# Substitutions in a minibinder against PYRAB09690

A helical phenylalanine, flanked by tyrosines, acidic residues and a largely nonpolar loop, marked the site examined on PYRAB09690, an uncharacterized HTH-type transcriptional regulator from Pyrococcus abyssi. All interfaces were modelled, and their effects on binding were computed rather than measured.

Target sequence: MTNASLDDLDRAILKLLKKDARLTIAEISNQLKKPESTVHFRIKKLQERGIIEKYTIIVGEPIKPRKLALVVLEIDMPIIEDFLERYIEYVTKTLSGFSEVLFVAKSGKEKIVALVGGESEESLLKFIEDNIESIPTLRNVMVFPISEIKKGDEIAGFLAEV

Starting 70-residue binder: SEDDLPLSAAEPTAAHREMWIIWKKLLTAPPEELPYWQRRMRRFRRENRRFWKQWFSDRDTAIIERLVNQ

This is the structural model for those sequences.
Amino acid sequence: MTNASLDDLDRAILKLLKKDARLTIAEISNQLKKPESTVHFRIKKLQERGIIEKYTIIVGEPIKPRKLALVVLEIDMPIIEDFLERYIEYVTKTLSGFSEVLFVAKSGKEKIVALVGGESEESLLKFIEDNIESIPTLRNVMVFPISEIKKGDEIAGFLAEV
Amino acid sequence: SEDDLPLSAAEPTAAHREMWIIWKKLLTAPPEELPYWQRRMRRFRRENRRFWKQWFSDRDTAIIERLVNQ
Repeated sequence: MTNASLDDLDRAILKLLKKDARLTIAEISNQLKKPESTVHFRIKKLQERGIIEKYTIIVGEPIKPRKLALVVLEIDMPIIEDFLERYIEYVTKTLSGFSEVLFVAKSGKEKIVALVGGESEESLLKFIEDNIESIPTLRNVMVFPISEIKKGDEIAGFLAEV
Repeated sequence: SEDDLPLSAAEPTAAHREMWIIWKKLLTAPPEELPYWQRRMRRFRRENRRFWKQWFSDRDTAIIERLVNQ
């Protein structure tokens, strides 16, 4: 059984695979100047430990949406907390059914946060108006169109549904 | 056009919409309006018994009864 700690070699392997998961053992070995058997063993161990959870792709256009908005729903129904819990579950499940909705999360007892994608700002805001802002809440639906991603611009292509 | 409205969208039922309107008013309306909204909640429950059973626990119901029968 290997300790859960990550050493410098493990981290170097992860960095390379994060950039290009199709790199072969030989290519990683050559870049890191480590034996292929060592690289192979470390990757196997990282997989067994769940540090490498899975390999996937980041999709581009036209699958990836061109525009994003962050949406916060404040659903607050104080006092009748069991209804609130059931309603939050209903809303999150419903939002999760839209391919335009890339991410849905609960925040506290009364908020839902979603990331929504579209092909243009106009179509994105129309979708949100028709399908999200129509959801009754006691307080607000706040919409934050994203003008520019400064870090993590892969998020849309990673989360987009096919 | 109306043919483009998504049927699979998160469209709350009419009962959900009515409940939210009444509940918001019970919490925010001026005191002179409160008796009206209390009556609206009692009527809503009477007229939407299946919805009420599905969405409100016995605990929620007891709380609402105290608010609307004062």

Each design was compared with the parent, the best binder up to that point. Substitutions were always in the binder, and residues numbered above 70 belong to the target.

## 1. Positions 20 and 55

The substitutions were W to Y at position 20 (helix 1) and W to F at position 55 (helix 3). The starting binder could not be placed reliably, leaving its contacts unknown. Predicted affinity fell. This variant's placement was also uncertain, so contacts offered no explanation.

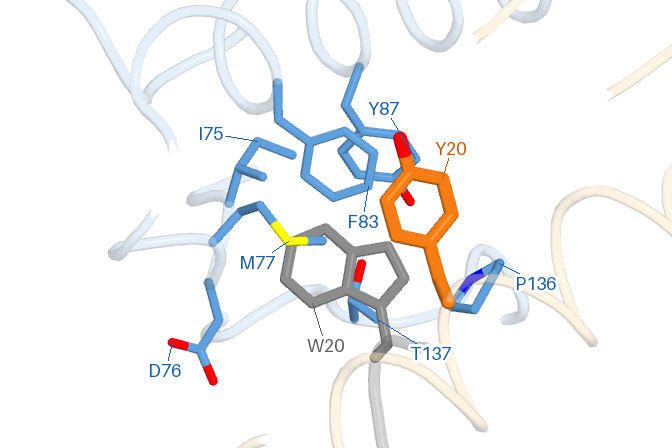
W to Y at position 20, with the old side chain gray, the new one orange and target residues, including D76, M77 and T137, blue. Each close-up shows one of several predicted models, with close polar atoms joined by dashes; the text follows the consensus of the predictions, so the two can differ.

## 2. Positions 10 and 20

A to E at position 10 accompanied W to Y at position 20, both in helix 1 and without known contacts. Computed binding stayed about level. No dependable arrangement emerged, and the starting binder remained the parent.

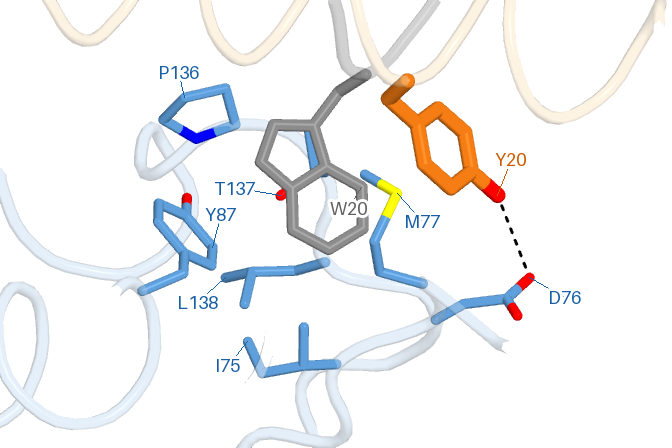
W to Y at position 20, near target D76, M77 and P136.

## 3. Positions 9 and 16

Helix 1 received A to H at position 9 and H to T at position 16, again with no known prior contacts. Predicted affinity rose sharply, and this design became the parent. The binder now adopted a defined position, with its T16 against target F83 and Y87 and its H9 making no consistent contact. Threonine may have fitted beside these rings better than the bulkier histidine, although neither substitution was tested alone.

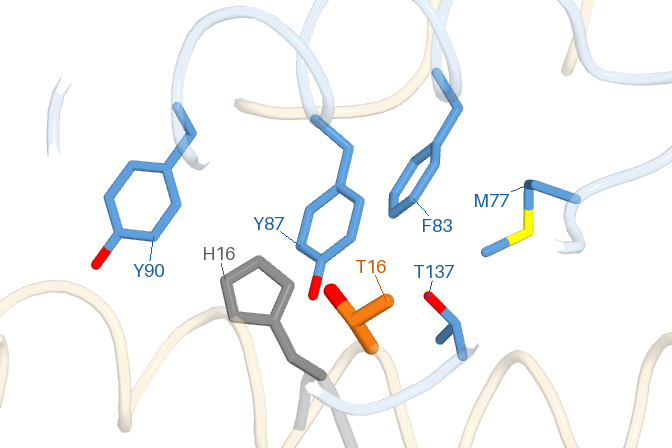
H to T at position 16, with target F83, Y87 and Y90.

## 4. Positions 2 and 54

E to N at position 2 altered a loop residue with no regular partner, while Q to E at position 54 altered a helix 3 residue that grazed target R86. Computed binding went down steeply, and the binder could no longer be placed reliably. Such sparse contacts did not explain the loss.

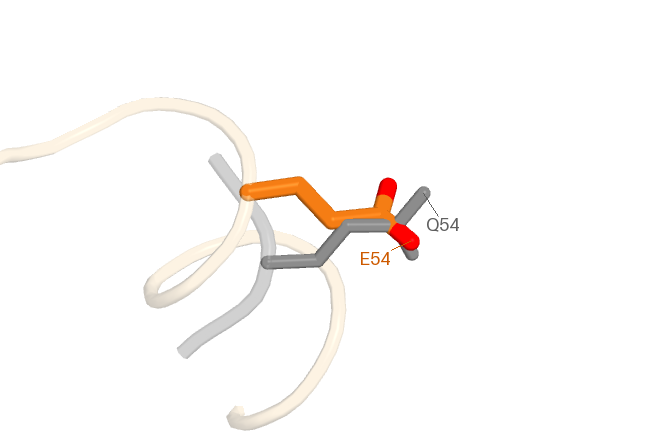
Q to E at position 54, with the parent overlaid on the new pose and no target residue close enough to draw.

## 5. Positions 24 and 55

This design combined K to V at position 24 with W to F at position 55. Binder K24 had formed a salt bridge with target D76, and W55 had lain against target F83, R86, Y87 and Y90. The pair was predicted to be harmless but brought no advantage and was not kept.

V24 met target L138 instead. F55 retained the tryptophan's neighbors, though not its backbone hydrogen bond to R86. Binder W20 exchanged target D76 for I75 and F83, and binder R59 lost its salt bridge to E81. New nonpolar contacts may have offset the polar losses.

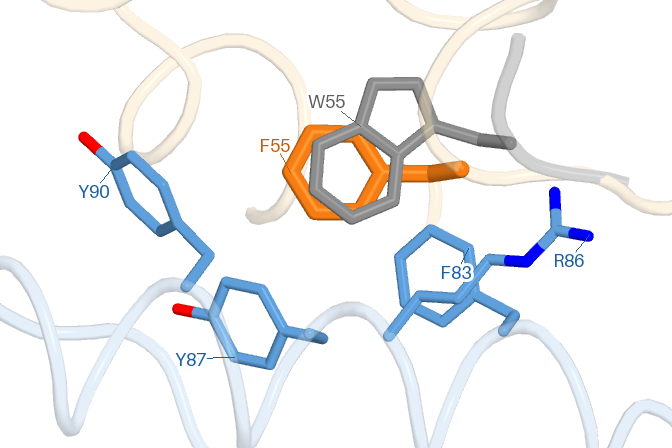
W to F at position 55, with target F83, R86, Y87 and Y90.

## 6. Positions 5 and 8

The N-terminal loop received L to E at position 5 and S to T at position 8. L5 had lacked a stable partner, and S8 had only brushed target Y90. Predicted affinity hardly moved, and the parent stayed. E5 formed a salt bridge with target K93, T8 made no lasting contact, and the nearby binder backbone gained hydrogen bonds to Y90 and T94. Losses elsewhere, including binder D60's hydrogen bond to the D82 backbone, possibly cancelled these gains.

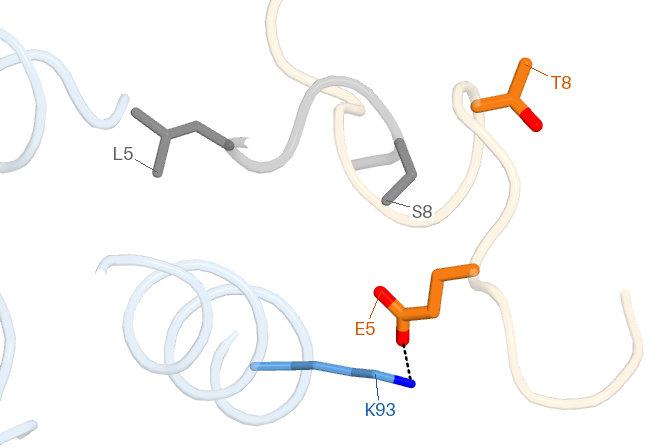
L to E at position 5 and S to T at position 8, with target K93 and the parent overlaid on the new pose.

## 7. Positions 9 and 63

H to I at position 9 was paired with I to Y at position 63 (helix 4). H9 had no consistent contact, whereas I63 had rested on target I79. By the model, this design was far less likely to bind, and its placement became uncertain. Tyrosine may have been too large beside I79, but an effect of removing H9 could not be excluded.

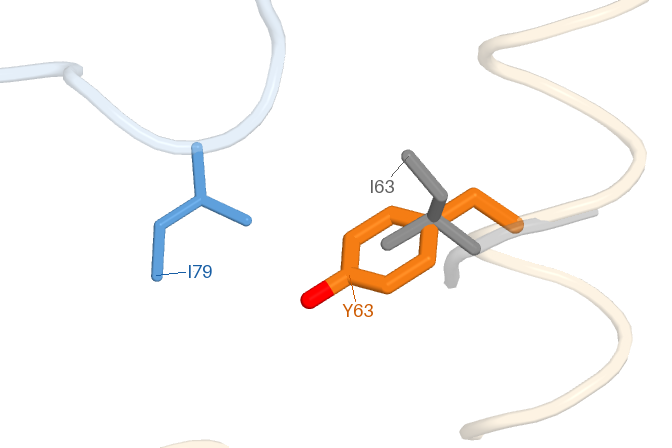
I to Y at position 63, beside target I79.

## 8. Positions 16 and 19

The substitutions were T to V at position 16 and M to L at position 19, both in helix 1. T16 had touched target F83 and Y87, and M19 had reached M77, I80 and F83. Computed binding was essentially unchanged, so the parent was retained. V16 kept only Y87 and L19 only F83, while binder W23 gained M77 and W20 gained a hydrogen bond to D76. Valine resembles threonine in shape, suggesting that the hydroxyl was dispensable.

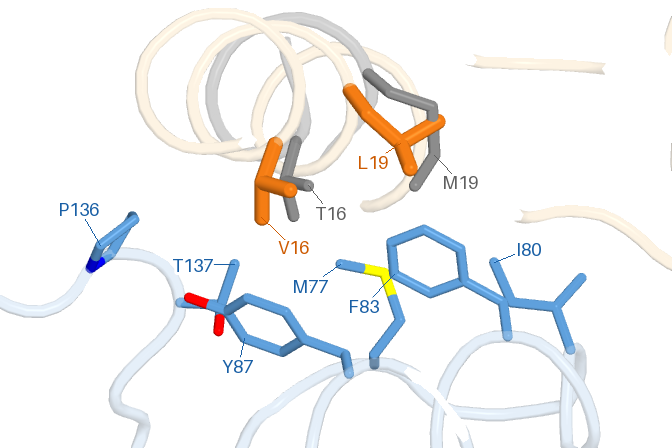
T to V at position 16 and M to L at position 19, with target M77, I80, F83 and Y87.

## 9. Positions 5 and 8

L to N at position 5 and S to W at position 8 replaced the unengaged leucine and the serine that skimmed target Y90. Predicted affinity decreased. W8 lay against target K93, N5 lightly touched T94, and the binder's N-terminus reached G97 and F98. However, binder W23, K24 and L27 lost interactions with target P78, D76 and I79, respectively. Peripheral contacts seemed to have come at the expense of helix 1's hold on the target loop.

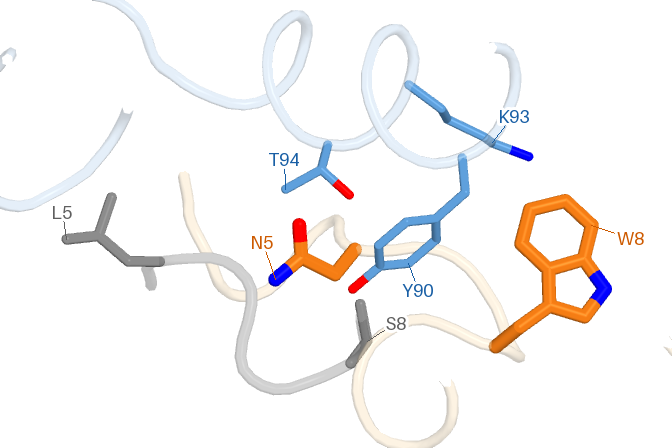
L to N at position 5 and S to W at position 8, with target Y90, K93 and T94 and the parent overlaid on the new pose.

## 10. Positions 12 and 19

P to V at position 12 accompanied M to L at position 19. P12 had contacted target Y90, and M19 had spanned M77, I80 and F83. Computed binding went up, making this design the parent. V12 kept Y90 and L19 kept M77 and F83, while binder H9 gained a hydrogen bond to Y90 and T16 reached P136. Removing proline may have steadied helix 1. The leucine had brought no gain with a different partner in design 8, but V12 was never tested alone.

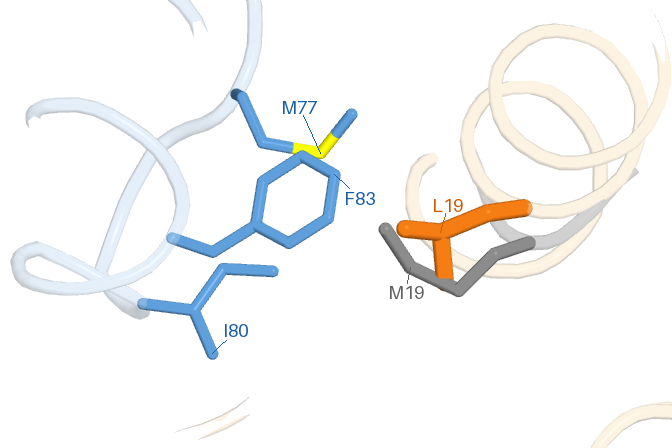
M to L at position 19, with target M77, I80 and F83.

## 11. Positions 20 and 23

Helix 1 received W to Y at position 20 and W to L at position 23. W20 had hydrogen-bonded to target D76 and touched M77, P136 and T137. W23 had contacted M77, I79 and I80 and hydrogen-bonded to the P78 backbone. Predicted affinity increased slightly, and both substitutions were carried forward.

Y20 retained a hydrogen bond to D76, L23 nestled against P78, I79 and I80, and binder K24 and L27 gained contact with P78. The smaller side chains perhaps let the helix sit closer to this loop.

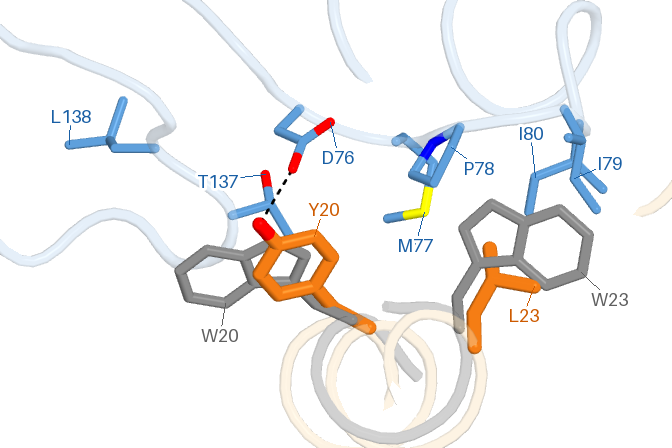
W to Y at position 20 and W to L at position 23, with target D76 through I80, T137 and L138.

## 12. Positions 37 and 64

W to Y at position 37 changed a helix 2 residue outside the interface, and I to L at position 64 changed a helix 4 neighbor of target I80. The design was about as likely to bind as the parent, by the model, and was not adopted. Y37 remained unengaged and L64 still met I80, plausibly because leucine preserved size and hydrophobicity. Some other contacts lapsed, including binder R59's salt bridge to E81.

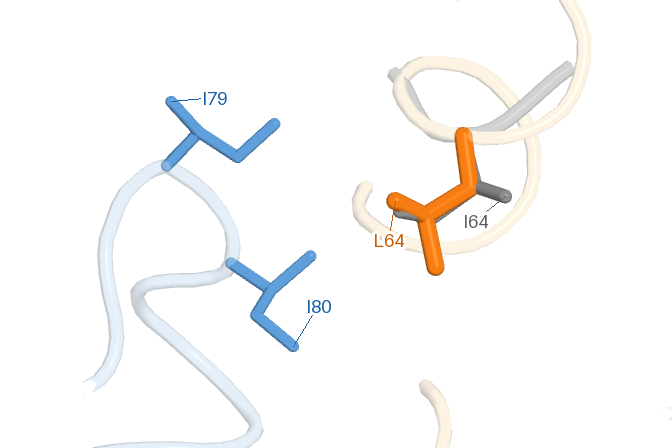
I to L at position 64, with target I79 and I80.

## 13. Positions 16 and 67

T to N at position 16 was combined with L to T at position 67 (helix 4). T16 had sat against target F83 and Y87, and L67 against I79. The pair was predicted to be very harmful, and no reliable complex remained. Both substitutions increased polarity at nonpolar contacts, a likely cost that could not be apportioned between them.

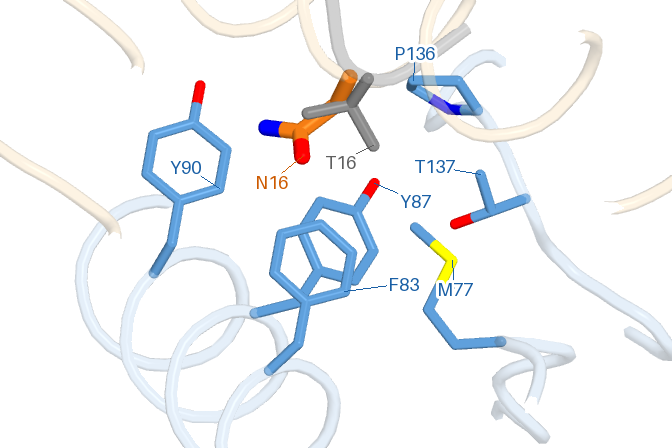
T to N at position 16, with target M77, F83 and Y87.

## 14. Positions 56 and 60

The substitutions were F to W at position 56 (a loop) and D to I at position 60 (helix 4). F56 had touched target I80 and F83. D60 had hydrogen-bonded to the backbone of target E81, D82 and F83, despite the nearby like charge of D82. Predicted affinity fell sharply, and the binding arrangement became uncertain. Isoleucine's side chain cannot form those bonds, and tryptophan may have crowded the site, so either could have contributed.

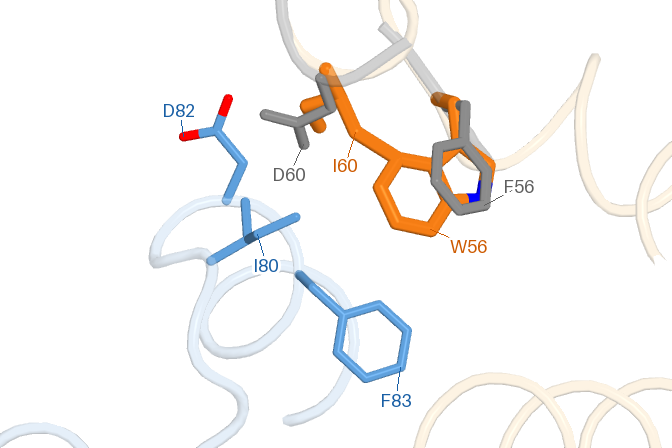
F to W at position 56 and D to I at position 60, with target I80, D82 and F83 and the parent overlaid on the new pose.

## Overall comparison

Design 11 ranked highest, with a confidently modelled interface and predicted binding far above that of the start. It carried the substituted residues H9, V12, T16, L19, Y20 and L23.

Final sequence: SEDDLPLSHAEVTAATRELYIILKKLLTAPPEELPYWQRRMRRFRRENRRFWKQWFSDRDTAIIERLVNQ

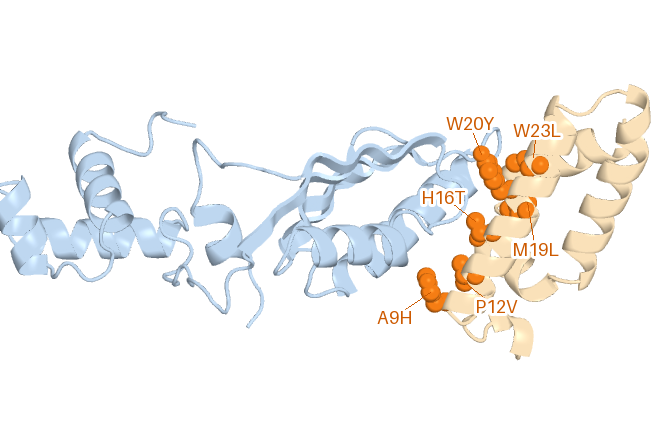
The final complex, with the target pale blue, the binder pale orange and side chains differing from the start as orange spheres.

The predictions favored a nonpolar surround for target F83: a small branched residue at binder position 16, leucine or methionine at 19, and aromatic rings at 51, 55 and 56. Aliphatic residues at 23, 27, 63, 64 and 67 covered the target loop from P78 to I80, while V12 and H9 met target Y90. Polar contacts completed the interface, with binder Y20 and K24 engaging D76, S57 and R59 facing the acidic E81 and D82 patch, and D60 accepting backbone hydrogen bonds at the start of the target helix.

Because substitutions came in pairs, the cautions remained inferences. The predictions disfavored designs with histidine or asparagine at 16, larger rings at 56 or 63, a nonpolar residue at 60, threonine at 67, or N-terminal contacts gained at the expense of the target loop. They also disfavored N2 combined with E54, for reasons the contacts did not reveal.